Target, a KTSC domain-containing protein from Bacteroidota: MPSNVIKKFSYNTEQMILTIMFVSGKVYDYFQVPFSIFEGFRSSFSKGGFLNRNIKGKFTCKQRVVI

Starting binder, a 124-residue nanobody: QVQLVESGGGLVQAGGSLRLSCAASGFTFPDDEDGWYRQAPGKQRELVAAINSGGITEYGDSVKGRFTISRGNAKNTVYLQMNSLSVEDTAVYYCARLVLVHATRRYEWFEWYWGQGTQVTVSS

Computed backbone of the complex, before any changes:
């Protein structure tokens, strides 16, 4: 499988953090993501495309250390 | 145990049809989205068809008009009707389900569940 396939994601409504885990095991946090942007991501059939257009480079991102 | 099991794949002549089925078991909540994805050798996995909880569908450009996604009445089965097949449709086809697996006041977790895949081979 390509390593950029999304396996799961979560959204913290209080802190506005979108967390994305890829099939590769890599996990990224995107900070200060408004709920409206999360709803657009959740409802998009092309979530990877939505991520690239609307989230990457627009919100602070941090890769989690995988243990 | 949640599980997705694809069936209906196989060898088919170009111009022919196949119907893929995906049996879903062990899910306790309605799915948010069901989909079919495919991966040909040396290519990335791509969306073929998806259907959300409201019945809205989306199709990949290369299959639009030829393929149809549908659900059984109880949403335990997802189908992909594949018509007018060509050699470019040769791939492993995966069923996938997006589910809200856990929710608290602070967090919502969504997870894709994937089947093992079924091979579709289109001969000329």
């Amino acid at each position: 499988m390509p390593s950029n396939v999304i396996k799961k994601f979560s959204y913290n409504t209080e802190q506005m953090i979108l967390t994305i885990m890829f099939v590769s095991g890599k996990v990224y946090d995107y900070f200060q993501v408004p709920f409206s942007i999360f709803e657009g991501f959740r409802s998009s059939f092309s979530k990877g495309g939505f991520l690239n257009r609307n989230i990457k480079g627009k919100f602070t991102c941090k890769q989690r250390v995988v243990i | 145990q949640v599980q997705l099991v694809e069936s209906g794949g196989g060898l088919v002549q170009a111009g022919g049809s196949l119907r893929l089925s995906c049996a879903a078991s062990g899910f306790t909540f309605p799915d948010d989205e069901d989909g079919w994805y495919r991966q040909a050798p040396g290519k990335q996995r791509e969306l073929v068809a998806a259907i959300n909880s409201g019945g809205i569908t989306e199709y990949g450009d290369s299959v639009k008009g030829r393929f149809t996604i549908s659900r059984g009445n109880a949403k335990n089965t997802v189908y992909l009707q594949m018509n007018s097949l060509s050699v470019e449709d040769t791939a492993v086809y995966y069923c996938a389900r997006l589910v809200l697996v856990h929710a608290t006041r602070r967090y919502e977790w969504f997870e894709w569940y994937w089947g093992q895949g079924t091979q579709v081979t289109v001969s000329s």

The site comprised a target strand from Lys7 to Asn12, its flanking loops, the helical residues Phe38, Arg42 and Lys47, and the loop residue Phe45. The binder's CDR3 ran along the strand, making backbone hydrogen bonds with target Lys7, Phe9, Tyr11 and Thr13. CDR2 gathered around target Phe45, while Asp32 and Glu33 of CDR1 formed salt bridges with target Arg42 and Lys47, respectively.

Residues were numbered sequentially along each chain, not by an antibody scheme. All structures and binding outcomes described here were computed, not measured. Each step made one replacement in the best design so far, the incumbent.

In step 1, binder Glu111 in CDR3 was changed to Ala, and the variant underperformed the incumbent in predicted binding. The glutamate had rested against target Lys8. The variant could not be placed reliably, but alanine presumably offered that lysine less surface and no complementary charge.

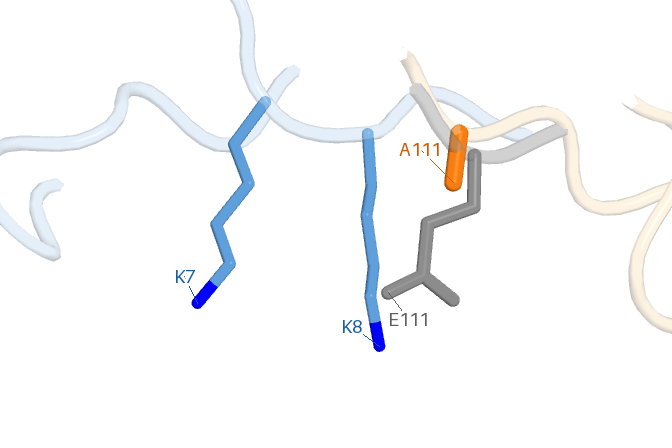
Glu111 to Ala, with the old side chain in gray, the new one in orange, and target Lys7 and Lys8 in blue. These views use one predicted model apiece and draw its polar contacts as dashes; the text counts only contacts that most of the models share.

For step 2, Ile51 to Gln in CDR2, binding was expected to be on par with the incumbent's. Both side chains only grazed target Phe45, which may explain why the added polarity mattered little. Ile51 was retained.

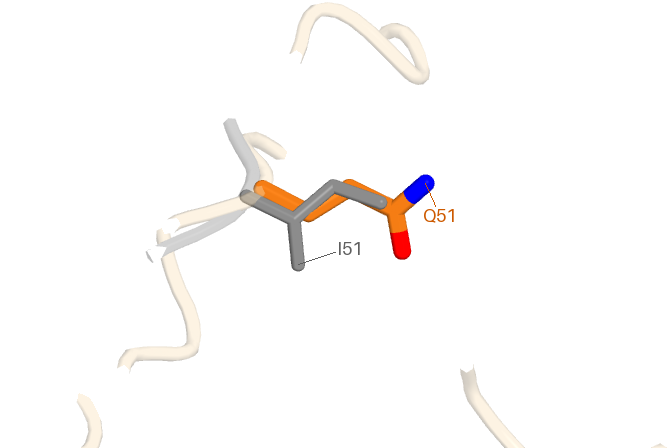
Ile51 to Gln, with no target residue near enough to be drawn.

Step 3 evaluated Glu111 to Trp in CDR3, which hurt predicted binding. No dependable pose showed what became of the contact with target Lys8. Since a small and a large neutral residue had both fared worse, the acidic group probably mattered more than bulk beside this lysine.

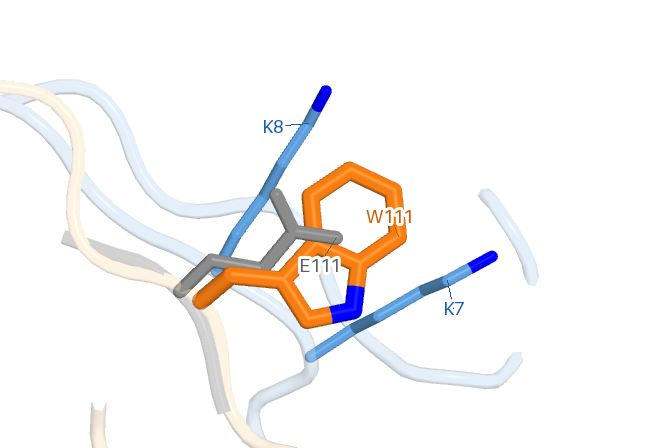
Glu111 to Trp, beside target Lys7 and Lys8.

In step 4, the Arg106 to Lys variant in CDR3 paralleled the incumbent in modelled binding. Lysine preserved the backbone pairing with target Thr13 and the contact with Glu14, adding a further hydrogen bond to the former and a salt bridge to the latter. The extra contacts brought no evident advantage over the similarly charged arginine, which stayed.

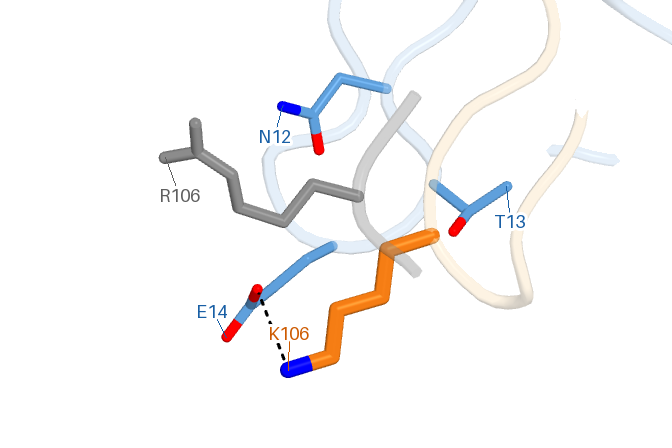
Arg106 to Lys, with target Asn12, Thr13 and Glu14.

For step 5, Phe110 to Glu in CDR3, binding was expected to be weaker than the incumbent's. The phenylalanine had paired with the backbone of target Phe9 and laid its ring against Phe9, Phe38 and Arg42. The variant's geometry was uncertain, but a carboxylate would likely be a poor partner for two aromatic rings, even with an arginine nearby.

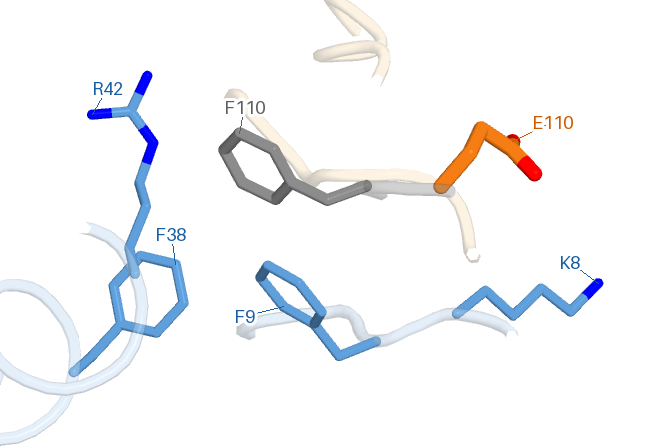
Phe110 to Glu, laid onto the incumbent's pose, with target Lys8, Phe9, Phe38 and Arg42.

Step 6 tested Tyr107 to Asn in CDR3, which neither helped nor hurt predicted binding. The tyrosine had leaned on target Asn12. The variant gave no reliable pose, so contacts could not explain the tolerance, and Tyr107 was kept.

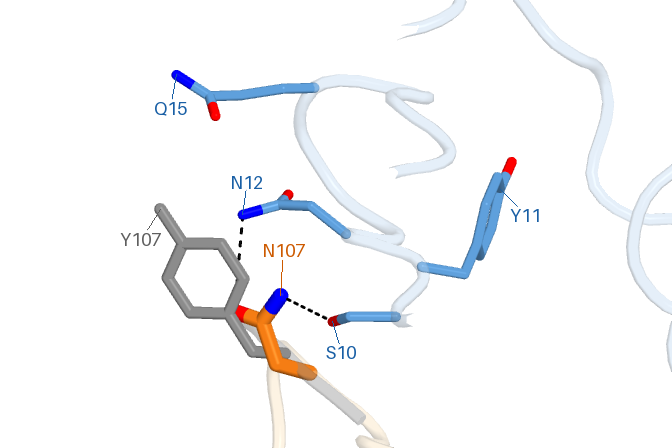
Tyr107 to Asn, with target Ser10, Tyr11, Asn12 and Gln15.

In step 7, the Ala50 to Leu variant in CDR2 fell short of the incumbent in computed binding. The alanine's methyl group had sat directly against target Phe45. Leucine is chemically suited to an aromatic ring, so lack of room was the likelier problem, although the modelled complex was too uncertain to confirm this.

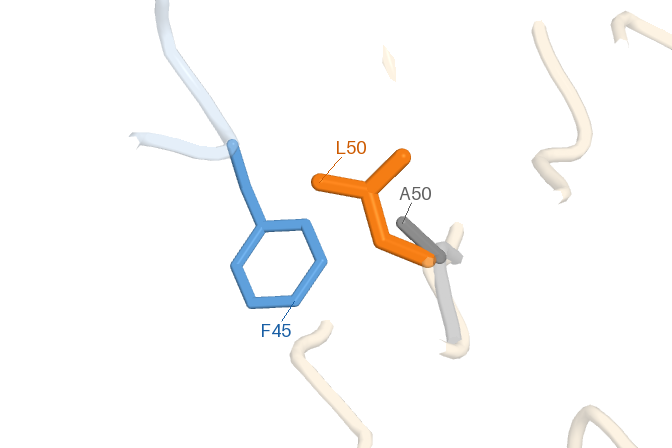
Ala50 to Leu, laid onto the incumbent's pose, with target Phe45.

For step 8, Glu58 to Tyr in CDR2, binding was expected to be stronger than the incumbent's. Both residues contacted target Phe45, and binder Ile56 now met that ring as well. An aromatic side chain plausibly covered the phenylalanine better than a carboxylate, which is costly to shield from water. The variant became the incumbent.

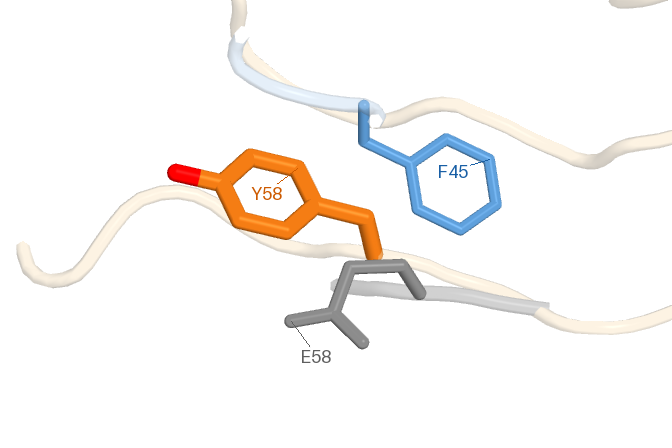
Glu58 to Tyr, beside target Phe45.

Step 9 evaluated Asn52 to Met in CDR2, which hurt predicted binding. The asparagine had also bordered target Phe45, whereas the methionine's contacts could not be assigned. A longer, more hydrophobic side chain thus seemed no guarantee of a better fit around this ring.

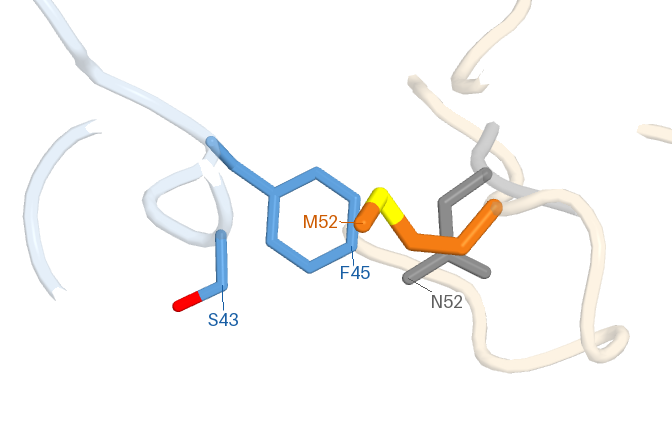
Asn52 to Met, with target Ser43 and Phe45.

In step 10, the Trp112 to Glu variant in CDR3 underperformed the incumbent in predicted binding by a wide margin. The tryptophan had lain against target Ile6 and Lys7 while pairing with the Lys7 backbone. No trustworthy pose emerged for the variant. Negative charge apparently could not substitute for the broad indole surface, despite the nearby lysines.

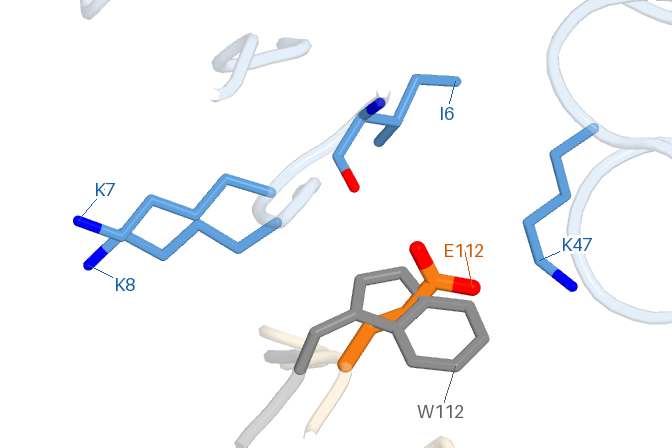
Trp112 to Glu, with target Ile6, Lys7, Lys8 and Lys47.

For step 11, binder Trp112 to Asp, binding was expected to be far weaker than the incumbent's. The variant's placement was again unresolved. Aspartate has even less nonpolar surface than glutamate to offer target Ile6 and the hydrocarbon stem of Lys7, consistent with a similar loss of packing.

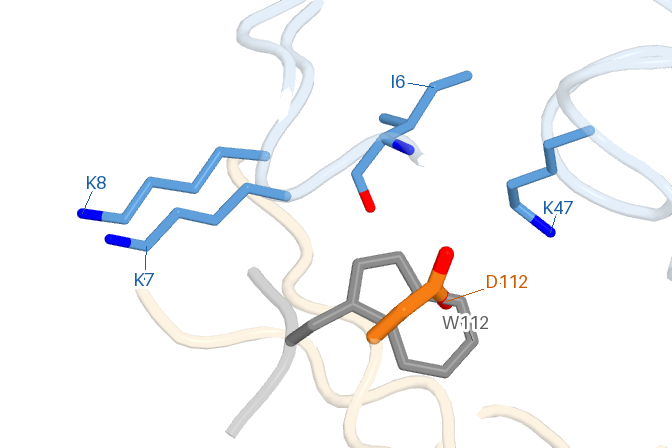
Trp112 to Asp, with target Ile6, Lys7, Lys8 and Lys47.

Step 12 tested Ala50 to Arg in CDR2, which severely hurt predicted binding. A long, charged side chain replaced the methyl group next to target Phe45, and the complex could not be modelled with confidence. Together with the leucine result, this suggested a tight space in which charge carried an additional penalty.

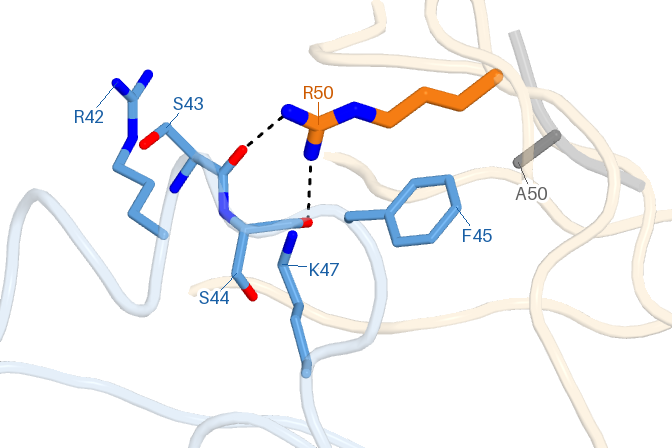
Ala50 to Arg, with target Arg42, Ser43, Ser44, Phe45 and Lys47.

In step 13, the Phe110 to Tyr variant in CDR3 outperformed the incumbent in modelled binding. Tyrosine kept the backbone hydrogen bond with target Phe9 and the ring contacts with Phe9, Phe38 and Arg42. This agreed with an aromatic preference here, although the unchanged contacts did not explain the benefit of the hydroxyl. Tyr110 was carried forward with Tyr58.

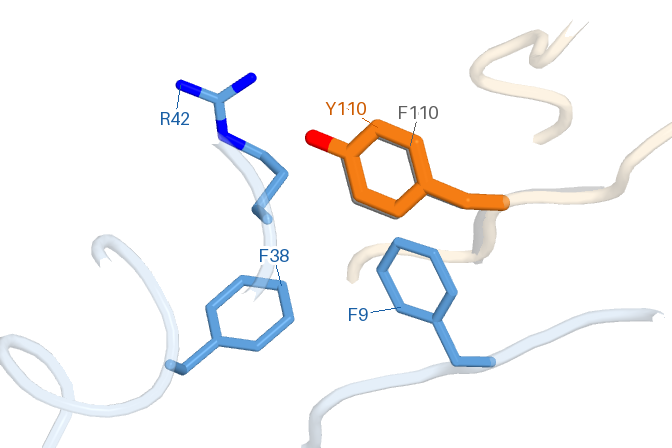
Phe110 to Tyr, with target Phe9, Phe38 and Arg42.

For step 14, Trp112 to Asp in the new incumbent, binding was expected to be much weaker. In this background the tryptophan had touched target Phe9 and Lys47 as well as Ile6 and Lys7, and had kept its backbone bond to Lys7. The variant had no well-defined pose, and Tyr110 evidently did not make the indole dispensable.

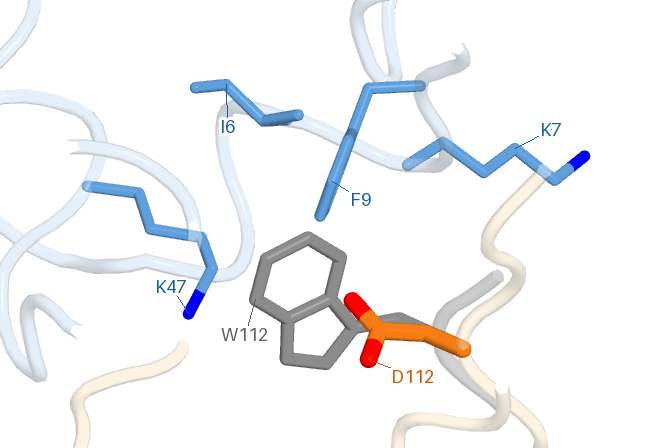
Trp112 to Asp, with target Ile6, Lys7, Phe9 and Lys47.

Step 15 evaluated Trp109 to Glu in CDR3, which helped predicted binding. The tryptophan had rested on target Lys8 and Ser10; glutamate maintained the Ser10 contact and formed a salt bridge with Lys8. Side chains alternate between the faces of a strand, so position 109 met polar partners while position 110 met aromatic ones. The charge pairing seemingly outweighed the loss of a backbone hydrogen bond between binder Arg105 and target Thr13, and Glu109 joined the incumbent.

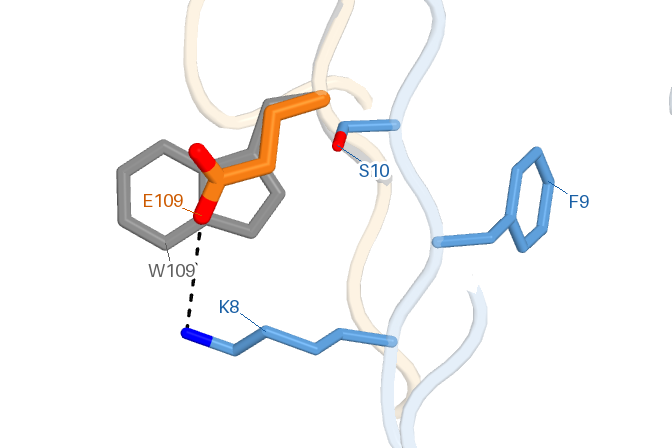
Trp109 to Glu, with target Lys8, Phe9 and Ser10.

In step 16, binder Glu109 was changed to Phe, and the variant trailed the incumbent in computed binding. Phenylalanine still touched target Ser10, and binder Arg105 regained its bond to target Thr13, but the Lys8 salt bridge was gone. With two aromatic residues now ranked below glutamate, charge appeared more useful here than ring surface.

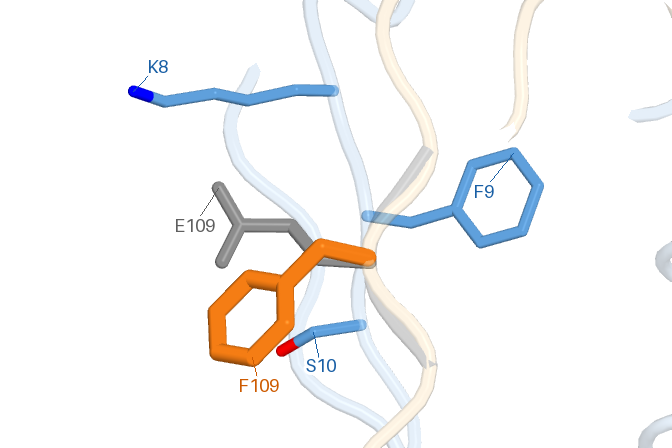
Glu109 to Phe, with target Lys8, Phe9 and Ser10.

For step 17, Ile56 to Val in CDR2, binding was expected to match the incumbent's. Both branched hydrophobic side chains reached target Phe45, suggesting that the extra carbon of isoleucine contributed little. Ile56 was retained.

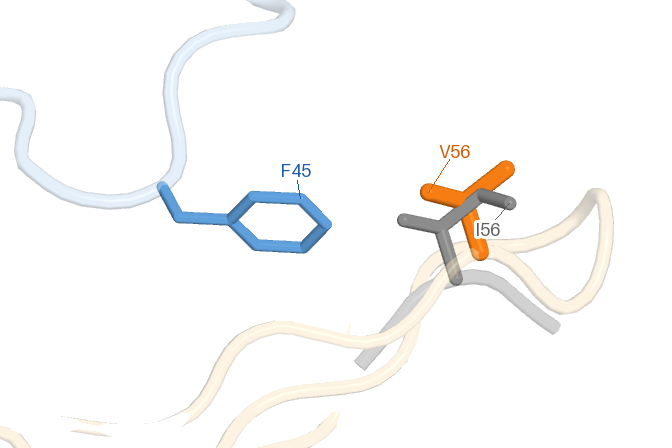
Ile56 to Val, beside target Phe45.

The best design overall was the incumbent established in step 15: QVQLVESGGGLVQAGGSLRLSCAASGFTFPDDEDGWYRQAPGKQRELVAAINSGGITYYGDSVKGRFTISRGNAKNTVYLQMNSLSVEDTAVYYCARLVLVHATRRYEEYEWYWGQGTQVTVSS

It carried Glu58 to Tyr, Trp109 to Glu and Phe110 to Tyr. Its predicted binding was far better than that of the starting design, and its interface was modelled with confidence.

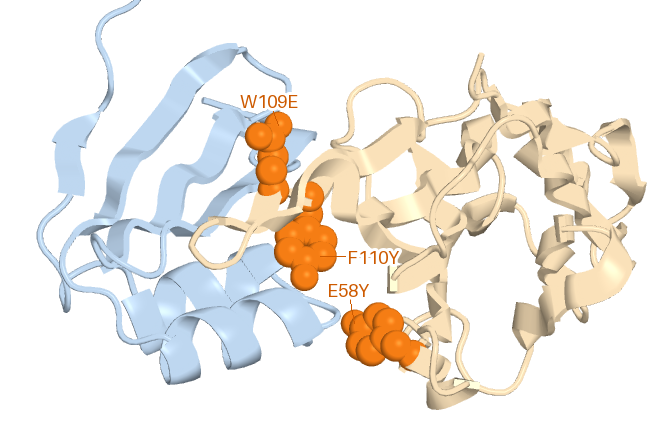
The final complex, with the target in pale blue, the binder in pale orange and the side chains that differ from the start as orange spheres.

Taken together, the predictions favored a CDR3 that paired with the target strand through the backbones of binder residues 106, 108, 110 and 112, with side chains matched to each face. On one face, they favored aromatic residues: Tyr over Phe at 110, against target Phe9 and Arg42, and Trp at 112, against target Ile6 and Lys7. On the other, they favored Glu at 109 and 111, both of which formed salt bridges with target Lys8 in the final model. Around target Phe45, the preferred binder residues were a small Ala50, a compact Asn52, an aromatic Tyr58 and either Ile or Val at 56. Binder positions 51, 106 and 107 each tolerated the one alternative tried, while the CDR1 salt bridges persisted but were never varied.

The predictions disfavored acidic residues at binder positions 110 and especially 112, loss of the acids at 109 and 111, methionine at 52, and larger side chains at 50, particularly arginine.